Engineer: The target is a Knr4/Smi1-like domain-containing protein.

Target sequence: MRQLRRPHNRLRVMTKAMHQIESILAKNEKYRLDEPIPPESEMDQVELALKAELKGWYRDFVRLGGLNDLRFSAEILAPQELLENQIYVKSRAYIAFASNGCGDLFCWSVGESPEIFLWDHETNRFTEDAPDFISWLERNRF

Starting binder: GETIEELEQRLRRLYRQLKFVIKRMKRGADLGDPDLMQVWQDIYERLVAEIEKYKEMLREAKERQ

The two are predicted to dock like this:
């Protein structure tokens, strides 16, 4: 099978994760930067360079303009910044996607696991920080 | 111990994070939002302390060279 069949008038379907993320994001435009949303092609290029798939929820967060939201207490990394920060995480099992501002990095694990991990920059250890991205995102919302 | 190159890489990352934090603080000031400013001010203070720690470590590593 070389190509999947696609409907002629395909509507965008919001995932459960997209609905949950959208409900968390700032409703008031004054709390959102007016920066361009990184395109899907940029995220595809980052996937190739990382040799790992980006999590669907990360793509959803970016697509919904989450990188522009001012009301999170963590630095959530843009796609190119994933590459820049990967050199500090000395493991191929984890991809860093956010910073706590004090040197540590929040990571997802490569594969199907939903957990969010904290990489401790002083010990080089990973510990579970949240059971999933939505829980993590809500905890960092202010 | 970390090498000079590793310490320099950590400092470059921390300075990039500092630029991000300062941008958020400026936006908070522009909006007149004290909660936004306070959150990023707290992060700023911790980040500056971390930068100073690594600057001292780098200085010491270079003296041993």
């Amino acid at each position: 099978m070389r190509q999947l069949r696609r409907p002629h008038n395909r509507l965008r379907v919001m995932t459960k994760a997209m609905h949950q993320i959208e409900s968390i994001l700032a409703k008031n435009e004054k709390y959102r930067l007016d920066e361009p949303i990184p395109p899907e092609s940029e995220m595809d290029q980052v996937e190739l360079a990382l040799k790992a798939e980006l999590k669907g929820w990360y793509r959803d967060f970016v697509r919904l303009g989450g990188l522009n939201d001012l009301r999170f207490s963590a630095e959530i990394l843009a796609p190119q910044e994933l590459l820049e920060n990967q050199i500090y995480v000395k493991s191929r099992a984890y991809i860093a996607f956010a910073s706590n501002g004090c040197g540590d990095l929040f990571c997802w694990s490569v594969g199907e696991s939903p957990e969010i991990f904290l990489w401790d920059h002083e010990t080089n250890r990973f510990t579970e920080d949240a059971p999933d991205f939505i829980s993590w995102l809500e905890r960092n919302r202010f | 111990g970390e090498t000079i190159e590793e310490l320099e890489q950590r400092l470059r990352r921390l300075y990039r994070q500092l630029k991000f934090v300062i941008k958020r603080m400026k936006r908070g000031a522009d909006l007149g939002d004290p909660d936004l400013m306070q959150v990023w001010q707290d992060i700023y203070e911790r980040l500056v302390a971390e930068i100073e720690k690594y600057k001292e470590m780098l200085r010491e590593a270079k003296e041993r060279q």

Analyst: All structures and binding outcomes here are computed predictions, not laboratory measurements.

Engineer: What does F20H do in the binder's first helix?

Analyst: The modelled interaction stays about the same. Histidine rests against target Glu75, as phenylalanine does, and adds a hydrogen bond to target Glu81. Other contacts come and go, with binder Arg10 and Tyr54 losing their hydrogen bonds to target His121, so the changes may cancel. The starting design remains the current lead.

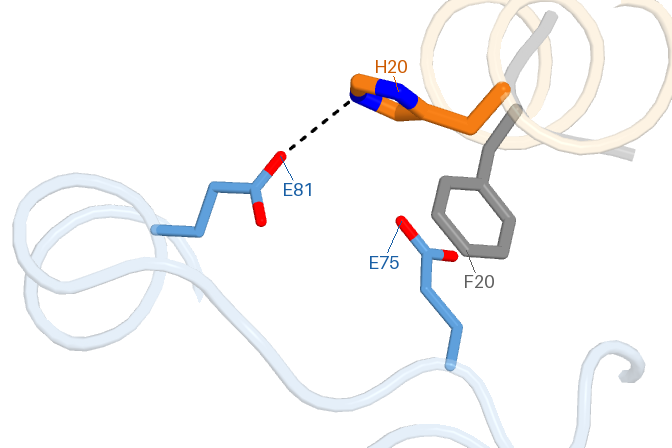
F20H near target Glu75 and Glu81, with the old side chain gray, the new one orange and target residues blue. Throughout, dashed lines are the polar contacts of just the one model drawn; the text goes by what most predictions agree on, which may be fewer bonds.

Engineer: And R27Q, further along that helix?

Analyst: This mutant is predicted to bind far more tightly and becomes the current lead. Arginine lies against target Leu33 and Leu70 and hydrogen-bonds to the Lys30 backbone, whereas glutamine only grazes those leucines. Meanwhile, binder Asp33 and Asp35 gain salt bridges to target Arg71. Removing a long, positive side chain may let this region settle into a better fit.

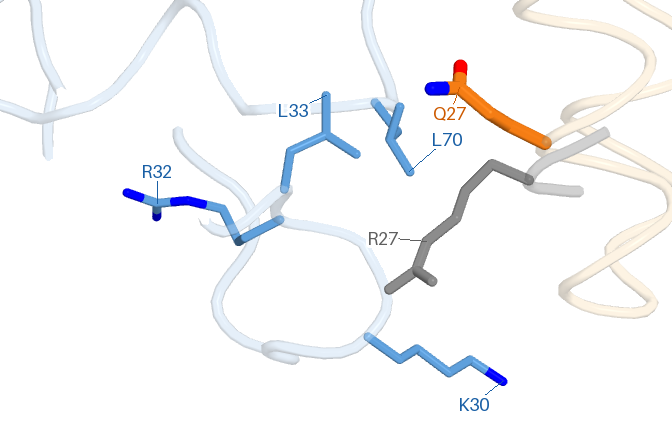
R27Q beside target Lys30, Arg32, Leu33 and Leu70.

Engineer: What about D33E+R46M, in the connecting loop and second helix?

Analyst: The pair is far inferior by the score and is dropped. In the current lead, Asp33 contacts target Tyr31 and Arg71, while Arg46 rests on target Cys102. The mutant cannot be placed reliably on the target, so its contacts are unknown, and neither substitution can be blamed alone.

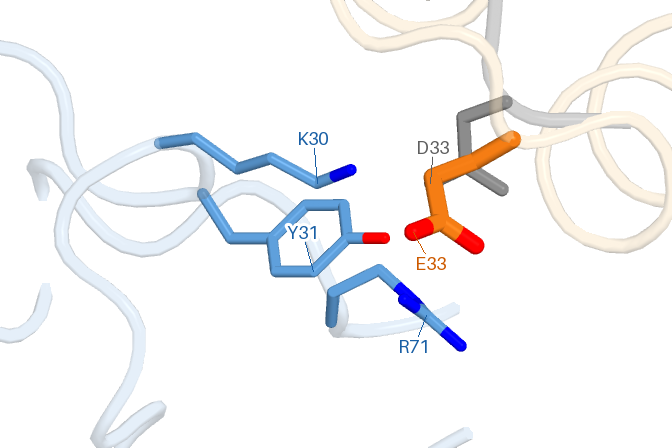
D33E overlaid on the earlier design's pose, with target Lys30, Tyr31 and Arg71.

Engineer: How does G1M+R10I fare, at the N-terminus and in the first helix?

Analyst: Predicted binding hardly moves, so the current lead stays. Neither residue at position 1 holds a steady target contact. Isoleucine gives up Arg10's hydrogen bond to the target's His121 backbone, while binder Arg13 gains packing against target Trp119. That bond appears dispensable here.

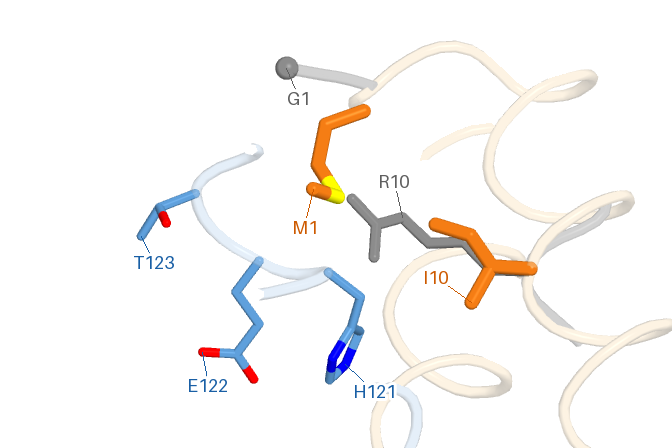
G1M+R10I, with target His121, Glu122 and Thr123.

Engineer: Does L14M, also in the first helix, change anything?

Analyst: It is computed to be about neutral and is not kept. Leucine brushes target Cys102 and Gly103, and methionine brushes Gly103 and His121. Neither hydrophobic side chain engages much, which may explain the tie.

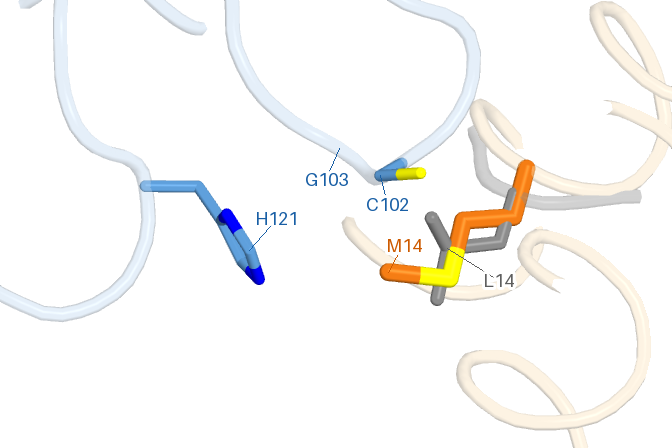
L14M near target Cys102, Gly103 and His121.

Engineer: What happens with E2K+L47A, near the N-terminus and in the second helix?

Analyst: The modelled interaction gets stronger, and both substitutions join the current lead. Lys2 lightly touches target Glu122, where glutamate has no steady contact, and the opposite charges may help. Ala47, like leucine, only skims target Gly101 and Cys102. Binder Arg46 leaves target Cys102, while binder Leu14 and Gln17 gain contacts with it, perhaps because alanine makes room. The two substitutions' contributions cannot be separated.

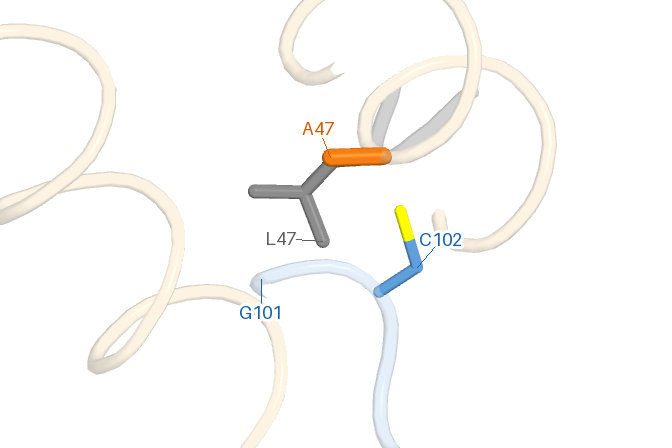
L47A beside target Gly101 and Cys102.

Engineer: And R24L, back in the first helix?

Analyst: This mutant is expected to be a far weaker binder and is set aside. Arg24 lies against target Leu70, but leucine finds no lasting contact. Binder Gln17 also loses its hydrogen bond to the target's Cys102 backbone. Arginine's reach may matter more than hydrophobicity, even opposite a leucine.

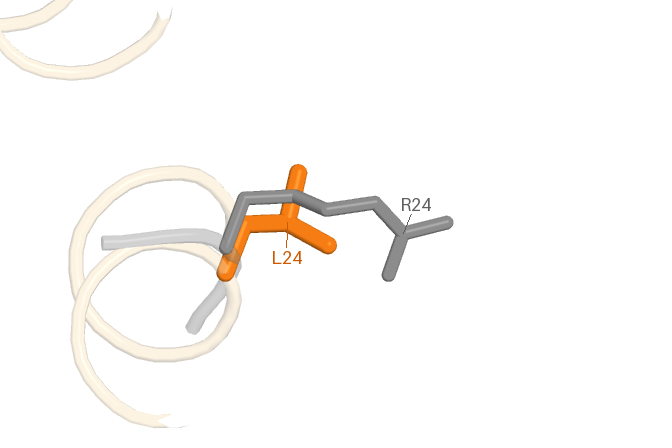
R24L, with the old binder overlaid on the new pose and no target residue close enough to draw.

Engineer: What about Q9V+W40L, one in each helix?

Analyst: Together they are computed to be highly unfavorable, so neither is kept. Valine preserves glutamine's contact with target Tyr88, but leucine loses tryptophan's packing against target Ser73 and Ala74. Binder Asp35 also releases target Arg71 and Phe142, and binder Leu36 leaves target Leu70. Losing the broad indole ring is a plausible cause, though no mutant isolates it.

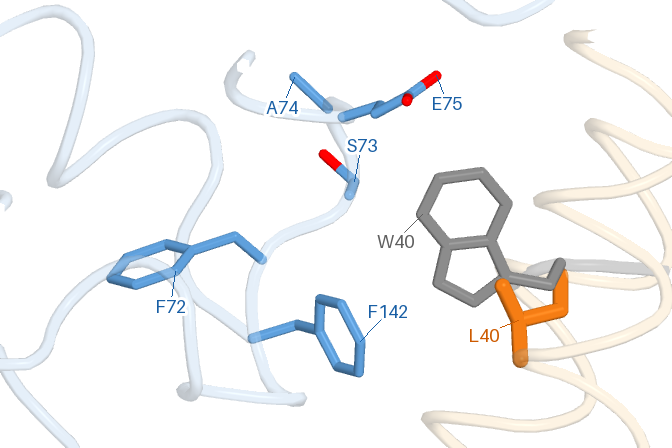
W40L with target Phe72, Ser73, Ala74, Glu75 and Phe142.

Engineer: How does F20K compare with the current lead?

Analyst: It is predicted to bind more weakly, so Phe20 stays. Lysine keeps the contact with target Glu75 and adds a salt bridge to Glu81, yet binder Leu14 and Gln17 lose contacts with target Cys102. Since histidine is tolerated in the starting design, a ring may seat the helix better than a flexible, charged chain.

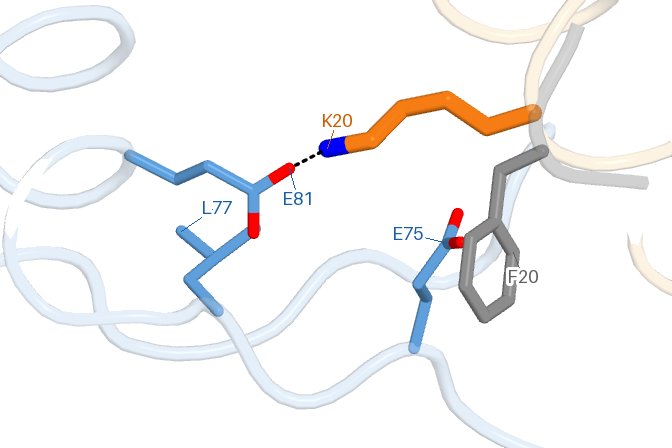
F20K near target Glu75, Leu77 and Glu81.

Engineer: What does R13L do in the first helix?

Analyst: It is superior by the score and becomes the current lead. Leucine retains arginine's packing against target Tyr88 and Trp119 but gives up target Gly103, including a backbone hydrogen bond. Binder Arg10 now reaches target Trp119, and binder Lys2 hydrogen-bonds to the target's Glu122 backbone. This aromatic patch seems to suit a compact hydrophobic residue better than a charged one.

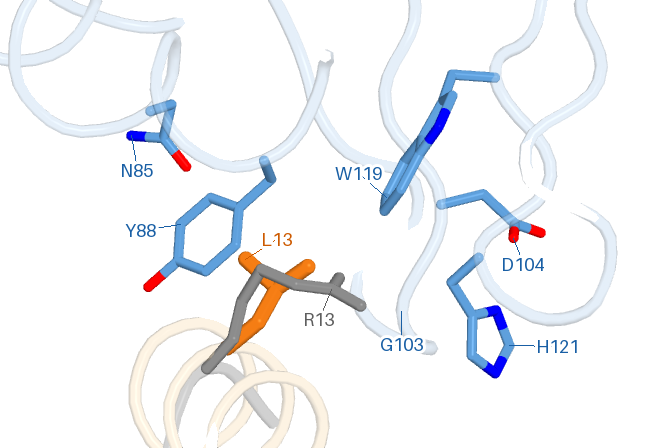
R13L among target Asn85, Tyr88, Gly103, Asp104, Trp119 and His121.

Engineer: And L31R, at the end of that helix?

Analyst: The modelled interaction is essentially unchanged, and Leu31 stays. Leucine only grazes target Lys30, Tyr31 and Leu70. Arginine packs against that Leu70 and hydrogen-bonds to the target backbone at Lys30 and Arg32. Those bonds may do little more than replace bonds to water.

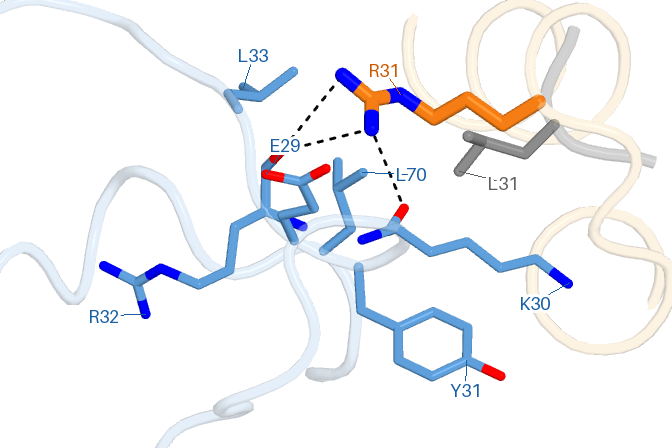
L31R alongside target Glu29 through Leu33, and Leu70.

Engineer: What about L36M, early in the second helix?

Analyst: It is about level by the score and is not adopted. Methionine keeps leucine's contacts with target Leu70 and Phe142 and also reaches Arg71. Either side chain seems able to cover this hydrophobic patch.

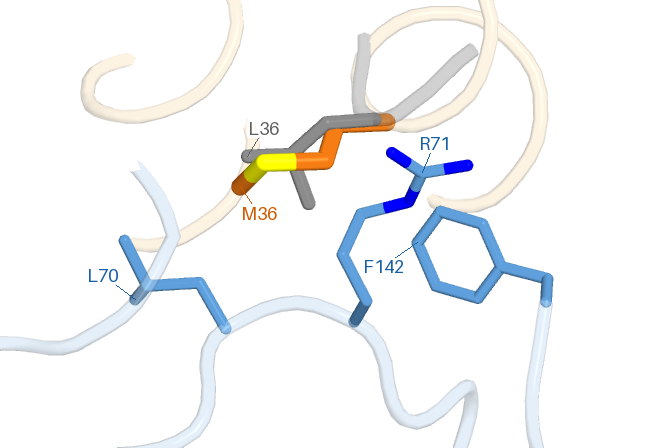
L36M with target Leu70, Arg71 and Phe142.

Engineer: How does Q17Y fare, midway along the first helix?

Analyst: The modelled interaction gets far weaker, so it is rejected. Glutamine nestles against target Ser99 and hydrogen-bonds to the loop backbone from Gly101 through Asp104. Tyrosine loses those bonds, instead bonding to the target's Ser73 backbone and lying against Glu75 and Ser99 through Gly101. Contacts of binder Lys2 and Arg10 rearrange too. The ring is probably too bulky to sit where glutamine does.

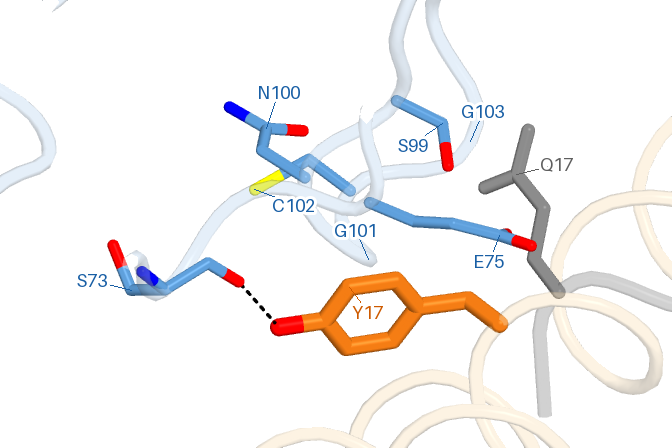
Q17Y with target Ser73, Glu75 and Ser99 through Gly103.

Engineer: What does Q27I give?

Analyst: Binding is predicted to be much the same, and Gln27 stays. In this background, both glutamine and isoleucine rest on target Leu70. That suggests the earlier gain comes from shedding arginine's length or charge, with no special need for an amide.

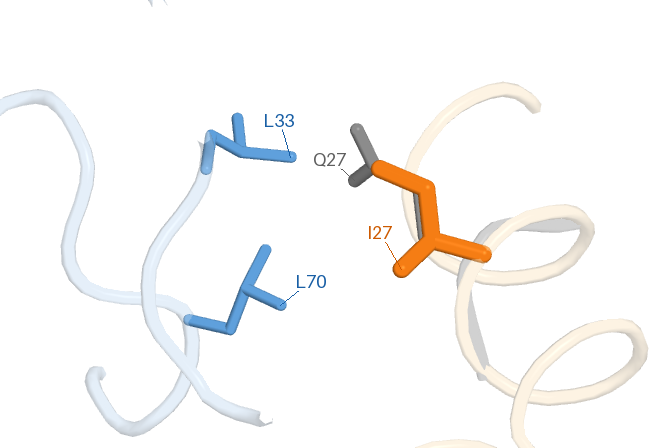
Q27I beside target Leu33 and Leu70.

Engineer: And Q17S?

Analyst: This mutant is expected to bind about as well as the current lead, which is retained. Serine loses glutamine's backbone bonds but hydrogen-bonds to target Ser99 and still touches Gly101, while binder Leu13 gains contact with target Gly103. Tyrosine loses the same bonds, so its penalty more likely reflects size.

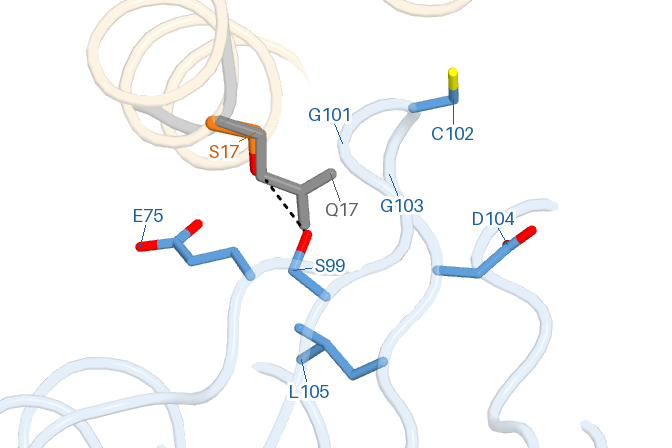
Q17S with target Glu75, Ser99 and Gly101 through Leu105.

Engineer: What happens with L31F?

Analyst: The substitution is computed to make little difference and is not carried forward. Where leucine makes glancing contacts, phenylalanine packs against target Tyr31 and Leu70, with a backbone hydrogen bond to that tyrosine. As with arginine, contact increases without a predicted benefit, and the contacts alone do not explain why.

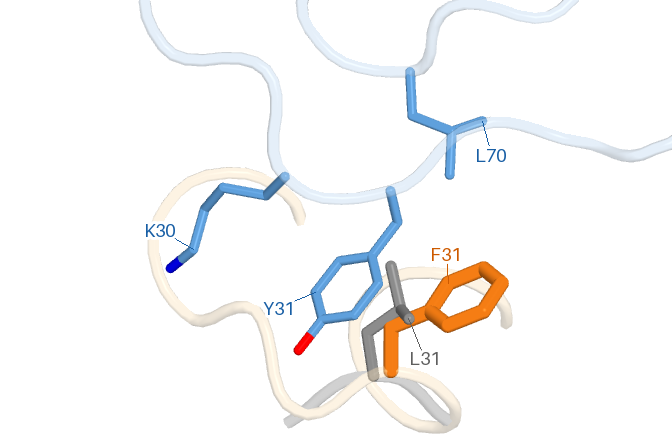
L31F near target Lys30, Tyr31 and Leu70.

Engineer: Which design is best overall?

Analyst: The one carrying E2K+R13L+R27Q+L47A. It is predicted to bind far more tightly than the start, and its interface is modelled with confidence.

Final binder: GKTIEELEQRLRLLYRQLKFVIKRMKQGADLGDPDLMQVWQDIYERAVAEIEKYKEMLREAKERQ

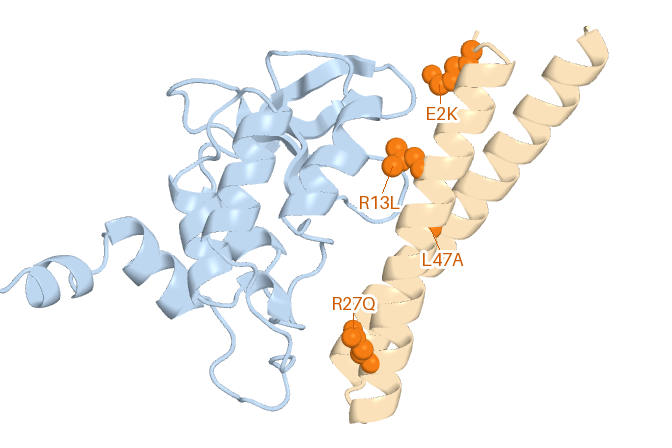
The final complex, with the target pale blue, the binder pale orange and the side chains from E2K+R13L+R27Q+L47A as orange spheres.

Engineer: What does this target want from a binder?

Analyst: Along the binder's first helix, the predictions favor leucine at 13 against target Tyr88 and Trp119, and a modest polar residue at 17, glutamine or serine, by the target's Gly101 loop. They also favor a ring at 20 over target Glu75, and arginine at 24 with a shorter, uncharged residue at 27 beside target Leu70.

Beyond that helix, the favored design pairs binder Asp33 and Asp35 with target Arg71, and leucine or methionine at 36 covers target Leu70 and Phe142. It places Trp40 on target Ser73 and Ala74, Ala47 near target Cys102, and Lys2 by target Glu122, although the evidence for positions 2, 33, 40 and 47 comes from paired substitutions, and Asp35 is never varied.

The predictions disfavor tyrosine at 17, lysine at 20, leucine at 24 and arginine at 27, along with D33E+R46M and Q9V+W40L. Extra contacts at 31 bring no clear gain, so fit at the main contact sites appears to count for more than added hydrogen bonds or salt bridges.